# Minibinder designs against a gammaproteobacterial PilZ domain-containing protein

Target sequence: MDKIREESFVSEIERRLIVSSFGENNKNCVVVRLNDDLTEKNSIQESTFKLRAHGFKASITNAKKSSFVILTNTKGISLIGSIIDVERHDSLEGRINIYFRDPCHIDTNELSKHITWNNSNPVRTISL

Starting binder sequence: SERLSPEGQRYIALLMLANPVFAIMRELVGEIFPDDARKRAEALAVVERYRERSMRSIRELSQLTAAMYEVEGEVNRIAAEPN

The predicted pose of the binder on its target:
Amino acid sequence: MDKIREESFVSEIERRLIVSSFGENNKNCVVVRLNDDLTEKNSIQESTFKLRAHGFKASITNAKKSSFVILTNTKGISLIGSIIDVERHDSLEGRINIYFRDPCHIDTNELSKHITWNNSNPVRTISL
Amino acid sequence: SERLSPEGQRYIALLMLANPVFAIMRELVGEIFPDDARKRAEALAVVERYRERSMRSIRELSQLTAAMYEVEGEVNRIAAEPN
Repeated sequence: MDKIREESFVSEIERRLIVSSFGENNKNCVVVRLNDDLTEKNSIQESTFKLRAHGFKASITNAKKSSFVILTNTKGISLIGSIIDVERHDSLEGRINIYFRDPCHIDTNELSKHITWNNSNPVRTISL
Repeated sequence: SERLSPEGQRYIALLMLANPVFAIMRELVGEIFPDDARKRAEALAVVERYRERSMRSIRELSQLTAAMYEVEGEVNRIAAEPN
């Protein structure tokens, strides 16, 4: 028999939240604007997504300080995920790969009220 | 790093708070129904339905600045009332 049915489902969620948040204080979020074909990239939903970064001197350092990534095509599809790893791209200088899990859709219109884009920088870091 | 408006900071912070809760719920559903794909899918749909409801609440909570100013005005008015 499943232990969770003998113990409260809610109590187990709260216990796991305490464990997962304990010791982590980095509340930064990386926001990446992607091309219009976000749907094709989302079909690879095995918790891994590769990203390009244009900022040479802060891109991997800022991403390593971040616990969350937001991906948006700014037209109607936006996702939030929990970052699990960041690495430099193997062959493209100044670019990084961000690996994440648990992607969830978020409201693009609401996101766009708070984040504006210049055409020159598709990557932003949000300090909270 | 870029600073957002207070409303933007609340919105992003609430998303970052809520996402782990729903991720844990999905993990628990998978552990409760490891061999019953139909019940697992049904329970995951319940989790997703409540996640969508929560996104509306997060939007509303992120917009508290107007309420803060309205309450400030009312508090100042009350403080100015004669004893």

All structures and outcomes here are computed predictions, and none is a measurement.

1. Following A23->T + S62->K + Q63->R in the binder, the complex shows greatly improved predicted binding, and this design replaces the start as the incumbent. In the binder's first helix, A23 rests against target D102, which T23 only grazes. Binder S62 brushes target E110 and Q63 hydrogen-bonds to it, while neither replacement holds a lasting contact. Elsewhere, binder N19 gains a hydrogen bond to target S82, and binder E27 no longer sits near the like charge of target D102. Added positive charge may suit the acidic surface around target E110, but this comparison cannot apportion the credit.

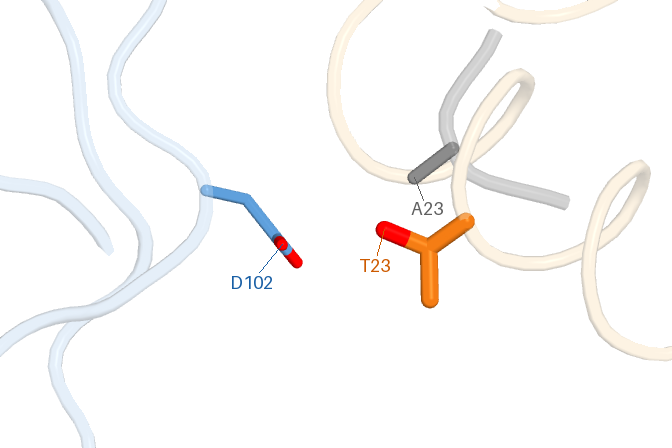
A23->T beside target D102, with the old side chain gray, the new one orange and target residues blue. Each close-up shows one of several predicted models, with close polar atoms joined by dashes; the text follows the consensus of the predictions, so the two can differ.

2. The binder with E7->A + E31->D + Y69->F is a weaker predicted hit than the incumbent and is dropped. Each position keeps its role: 7 skims target H114, 31 forms a salt bridge with target R16, and 69 lies against target V10. The contacts do not explain the decline.

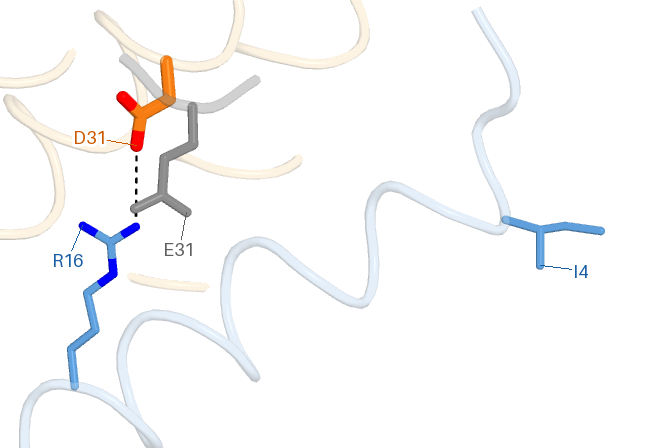
E31->D with target I4 and R16.

3. If L15->Y is engineered into this binder, the target is expected to find it a much looser partner, so L15 stays. The leucine, in the first helix, sits against target I106. Tyrosine reaches target I80 as well, but binder M55 loses its contact with I106. The larger, more polar ring may crowd a hydrophobic site that leucine already fits.

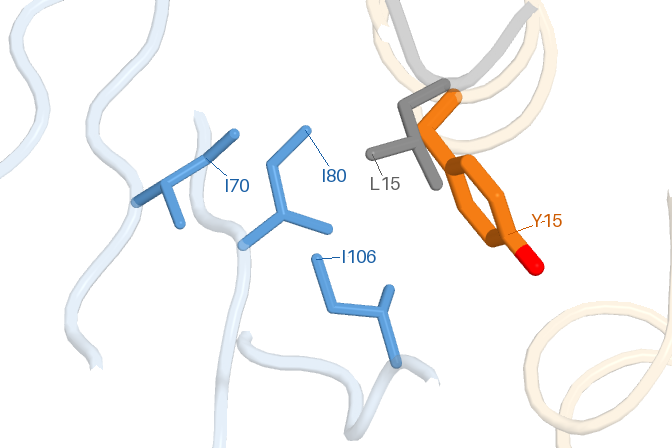
L15->Y with target I70, I80 and I106.

4. The T23->D variant is predicted to bind far less avidly than the incumbent and is discarded. T23 lightly touches target D102, whereas the variant cannot be placed reliably on the target, leaving no new contacts to read. Repulsion between neighboring aspartates is a plausible cause.

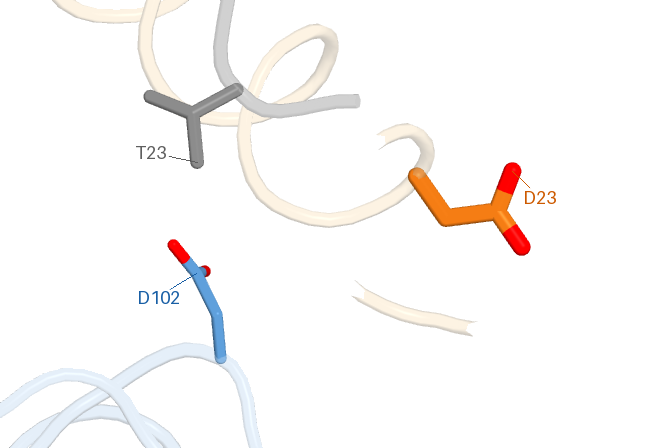
T23->D near target D102, with the variant laid onto the earlier design's pose.

5. What L4->A + L28->A + Y69->L does is reduce predicted binding, and the incumbent stands. Binder position 4 still meets target I126. L28, in the first helix, lies across target F9, E12 and R16, and Y69, in the third, lies against target V10, but neither replacement keeps a stable contact. Binder E72 also loses its hydrogen bond to the backbone of V10. Thinner coverage of this target helix probably matters, though no mutation is isolated.

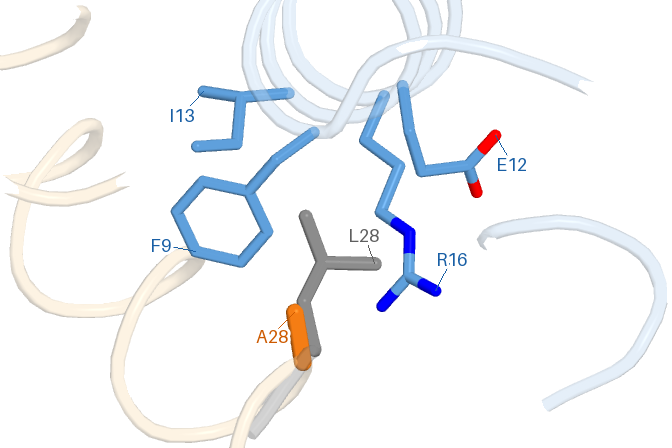
L28->A with target F9, E12, I13 and R16.

6. For L28->F + E52->M + V71->A, the computed verdict is strongly destabilizing for binding, and none is kept. Binder F28 retains target F9 and E12 but lacks leucine's contact with R16. Binder M52 gives up a glancing contact with target C104, and A71 no longer reaches target F9 as valine does. A poorer fit around F9 may be responsible, but the mutations' effects cannot be separated.

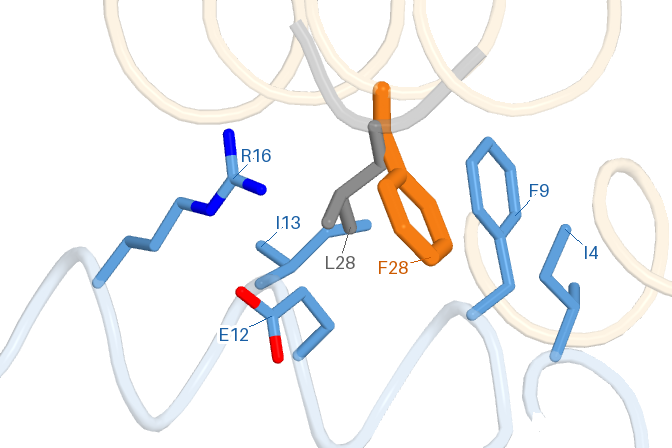
L28->F with target F9, E12, I13 and R16.

7. Following L4->A + R51->F + I58->R, the complex shows severely impaired binding in the model, so the incumbent remains. R51, in the binder's second helix, hydrogen-bonds to the backbone of target D102 and P103. Phenylalanine keeps the contact with target C104, but its ring cannot supply those bonds, which may account for part of the loss. In the following loop, I58 rests on target E110, whereas R58 only grazes E110 and H114. Binder A4 still meets target I126.

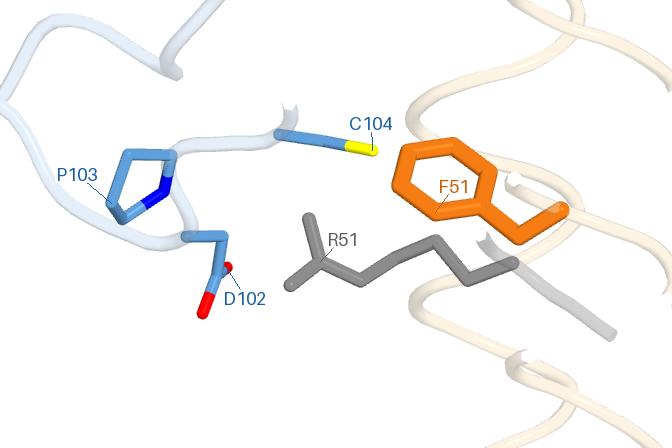
R51->F with target D102, P103 and C104.

8. The binder with E2->K + V21->R + E31->D is a predicted hit comparable to the incumbent and is not adopted. Binder K2 keeps a backbone hydrogen bond with target R124 but forfeits the salt bridge. Binder R21 preserves valine's contacts with target I13 and L17 and adds a salt bridge to target E14, while D31 still pairs with target R16. The charge pair gained may offset the one lost.

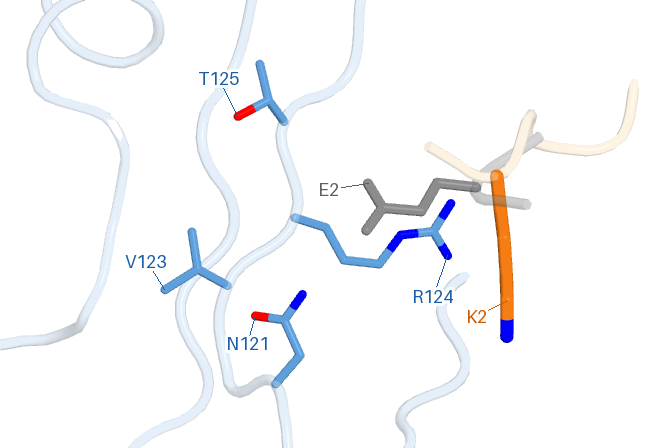
E2->K with target N121, V123, R124 and T125.

9. If E7->G is introduced, the target is expected to find the binder an essentially unchanged partner, and E7 is retained. Glutamate and glycine alike make only marginal contact with target H114, suggesting that this first-helix side chain contributes little to the interface.

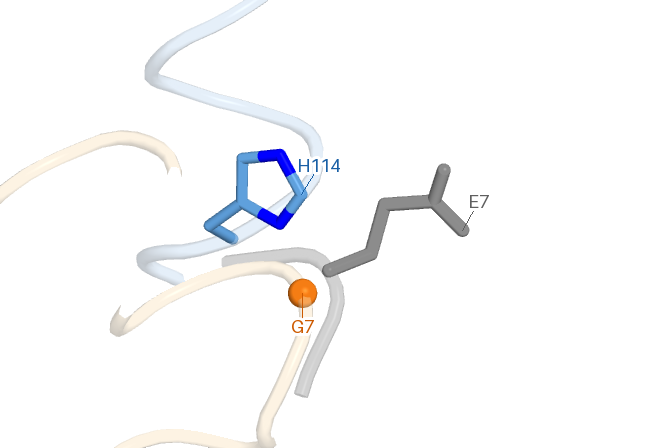
E7->G beside target H114.

10. The Y11->L + R51->H + V71->F variant is predicted to bind much less avidly than the incumbent and is set aside. In the incumbent, Y11 lies against target E110, L111 and H114, R51 bonds to the target backbone at D102 and P103, and V71 meets target F9. The variant has no trustworthy bound arrangement. Disturbing all three binder helices together may be too much, but no single cause can be identified.

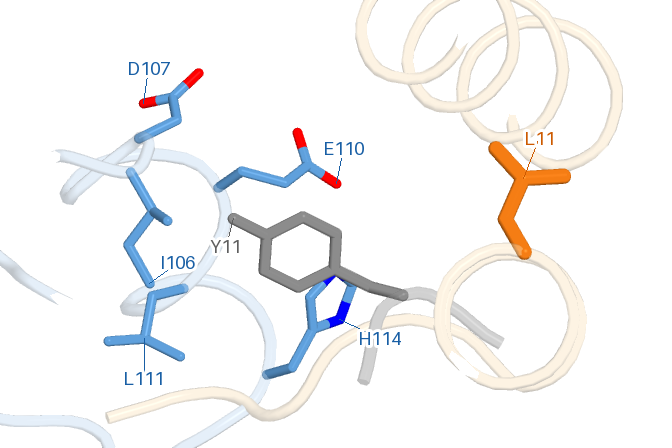
Y11->L near target E110, L111 and H114, with the variant laid onto the earlier design's pose.

11. The effect of E72->V is to reduce modelled binding, so E72 stays. From the binder's third helix, the glutamate touches target F9 and V10 and hydrogen-bonds to their backbone. Valine contacts target I4, E6 and F9 without those bonds. F9 and V10 begin a target helix, where exposed backbone amides welcome a carboxylate, so the mutation probably removes a helix cap that nonpolar contact cannot replace.

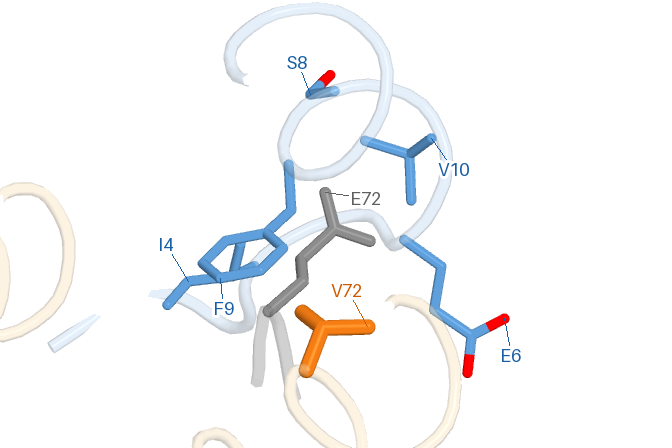
E72->V with target I4, E6, F9 and V10.

12. For A13->I, the computed verdict is neutral for binding, and the incumbent is kept. In the binder's first helix, alanine hardly reaches the target's terminal L128, while isoleucine settles against it. Extra hydrophobic contact at this chain end appears to be worth little.

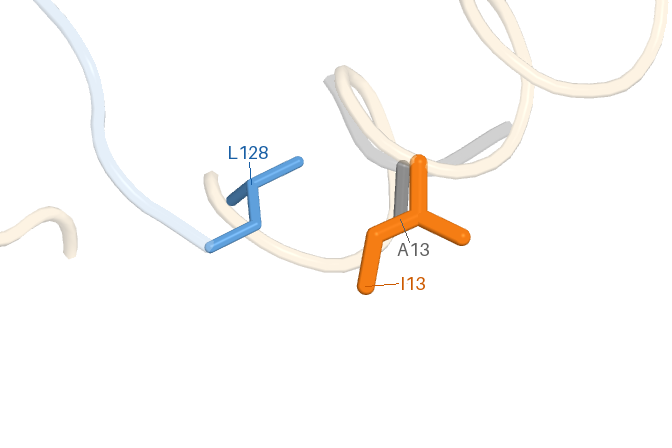
A13->I beside target L128.

13. Following T23->A, the complex shows improved predicted binding, and this design becomes the incumbent. Both residues only brush target D102, so the local contacts do not explain the gain. Farther away, binder R56 now meets target H105 and binder R59 forms a salt bridge with target D107, so alanine may let the binder seat better along this loop. The mutation restores the starting residue, which points to S62->K + Q63->R, as a pair, as the source of the gain in design 1.

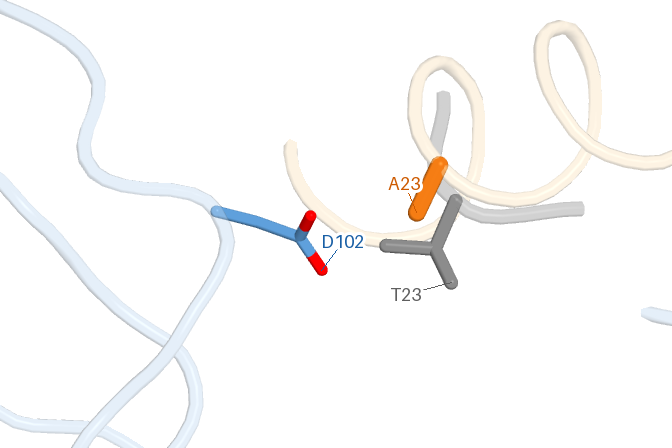
T23->A beside target D102.

14. The binder with P20->K is a far weaker predicted hit than the new incumbent and is dropped. P20, within the binder's first helix, sits against target F68, and the lysine variant finds no dependable placement. With the surrounding residues unchanged, a long, charged side chain may be hard to fit where compact proline meets the aromatic ring.

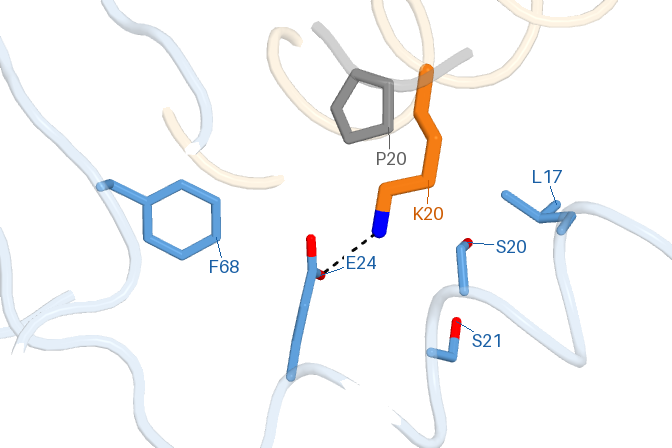
P20->K with target L17, E24 and F68.

15. If A13->R + M16->I + P20->K is engineered in, the target is expected to find the binder about as tight a partner as the incumbent, which stays. Binder R13 turns a faint contact with target L128 into a fuller one, with a hydrogen bond to its backbone. Binder I16 keeps target F68 but loses methionine's contacts with K27 and L128. Binder K20 lies against F68, as proline does, and adds a salt bridge to target E24. Compared with design 14, the accompanying mutations together compensate for the lysine, perhaps by making room or adding an anchor.

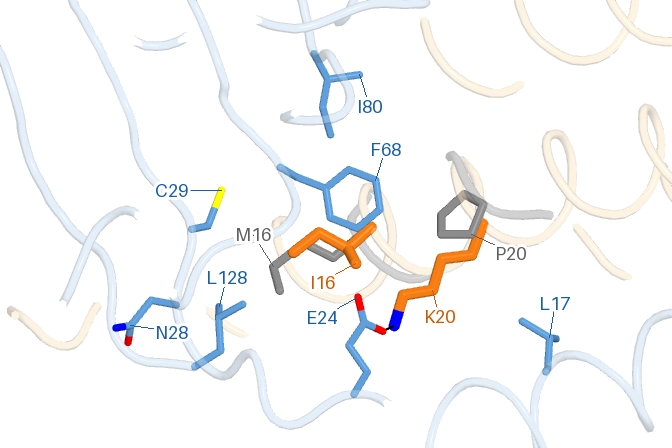
M16->I + P20->K with target L17, E24, F68 and L128.

16. The Y11->V + I24->W + L28->K variant is predicted to bind far less avidly than the incumbent and is rejected. Binder V11 keeps target H114 but loses tyrosine's reach to E110 and L111. Binder W24 meets target I13, R16 and L17, just as isoleucine does. Binder K28 keeps target F9 and gains a salt bridge with E12, but loses I13 and R16. Lost packing plausibly outweighs the new charge pair, although the tryptophan's bulk could also contribute.

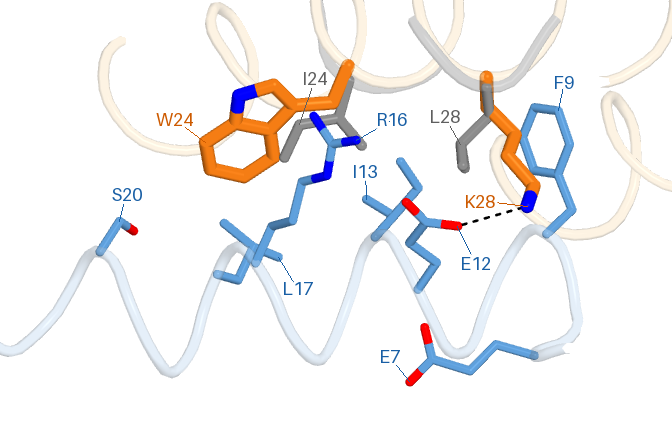
I24->W + L28->K with target F9, E12, I13, R16 and L17.

17. What E27->Q + I32->L + V75->R does is sharply reduce predicted binding, and the incumbent holds. The salt bridge from binder E27 to target R16 becomes a hydrogen bond with glutamine. Binder I32 and V75, in the first and third helices, both touch target F9, while neither replacement maintains a target contact. The mutations probably open the hydrophobic enclosure around F9 and loosen the hold on R16, in unknown proportions.

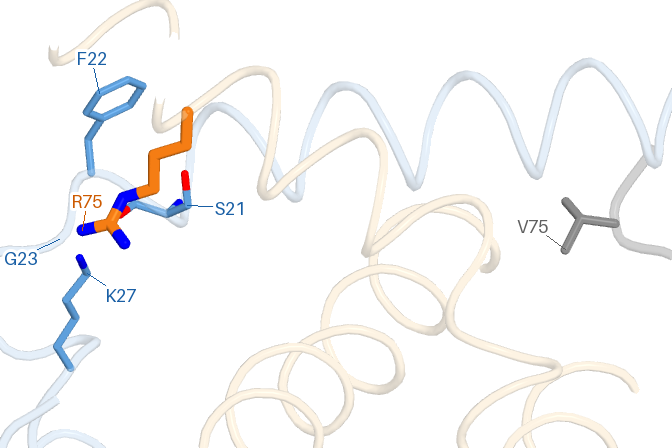
V75->R with target S21, F22, G23 and K27, the old binder laid onto the new pose.

The best design overall is design 13, which differs from the start only by S62->K + Q63->R. It is predicted to bind far better than the start, with a confidently modelled interface.

Final binder sequence: SERLSPEGQRYIALLMLANPVFAIMRELVGEIFPDDARKRAEALAVVERYRERSMRSIRELKRLTAAMYEVEGEVNRIAAEPN

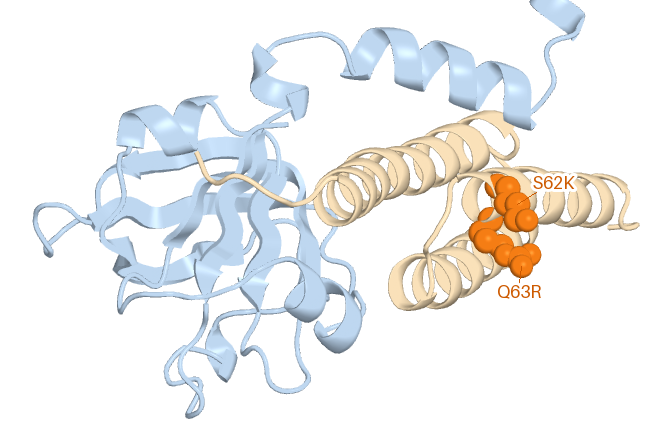
The final complex, with the target pale blue, the binder pale orange and the side chains that differ from the start as orange spheres.

The predictions favor close hydrophobic coverage of the target helix from F9 to L17, supplied by binder V21, I24, M25, L28, I32, M68, Y69, V71 and V75. Acidic side chains complete it, with binder E72 bonding to the backbone at the helix's start and binder E27 and E31 pairing with target R16. Along the target stretch from D102 to H114, they favor binder tyrosine at 11, leucine at 15, alanine at 23 and a hydrogen-bonding arginine at 51. Basic residues suit this region too: binder R59 pairs with target D107 and E110, and K62 and R63 help jointly without lasting contacts. Binder positions 7 and 13 tolerate the single mutations tried.

The clearest things to avoid in the binder are aspartate at 23, tyrosine at 15, valine at 72 and lysine at 20 without compensating mutations. Designs that thin the packing around target F9 or replace binder Y11 or R51 are also predicted to bind less well, though that evidence comes only from combined mutations.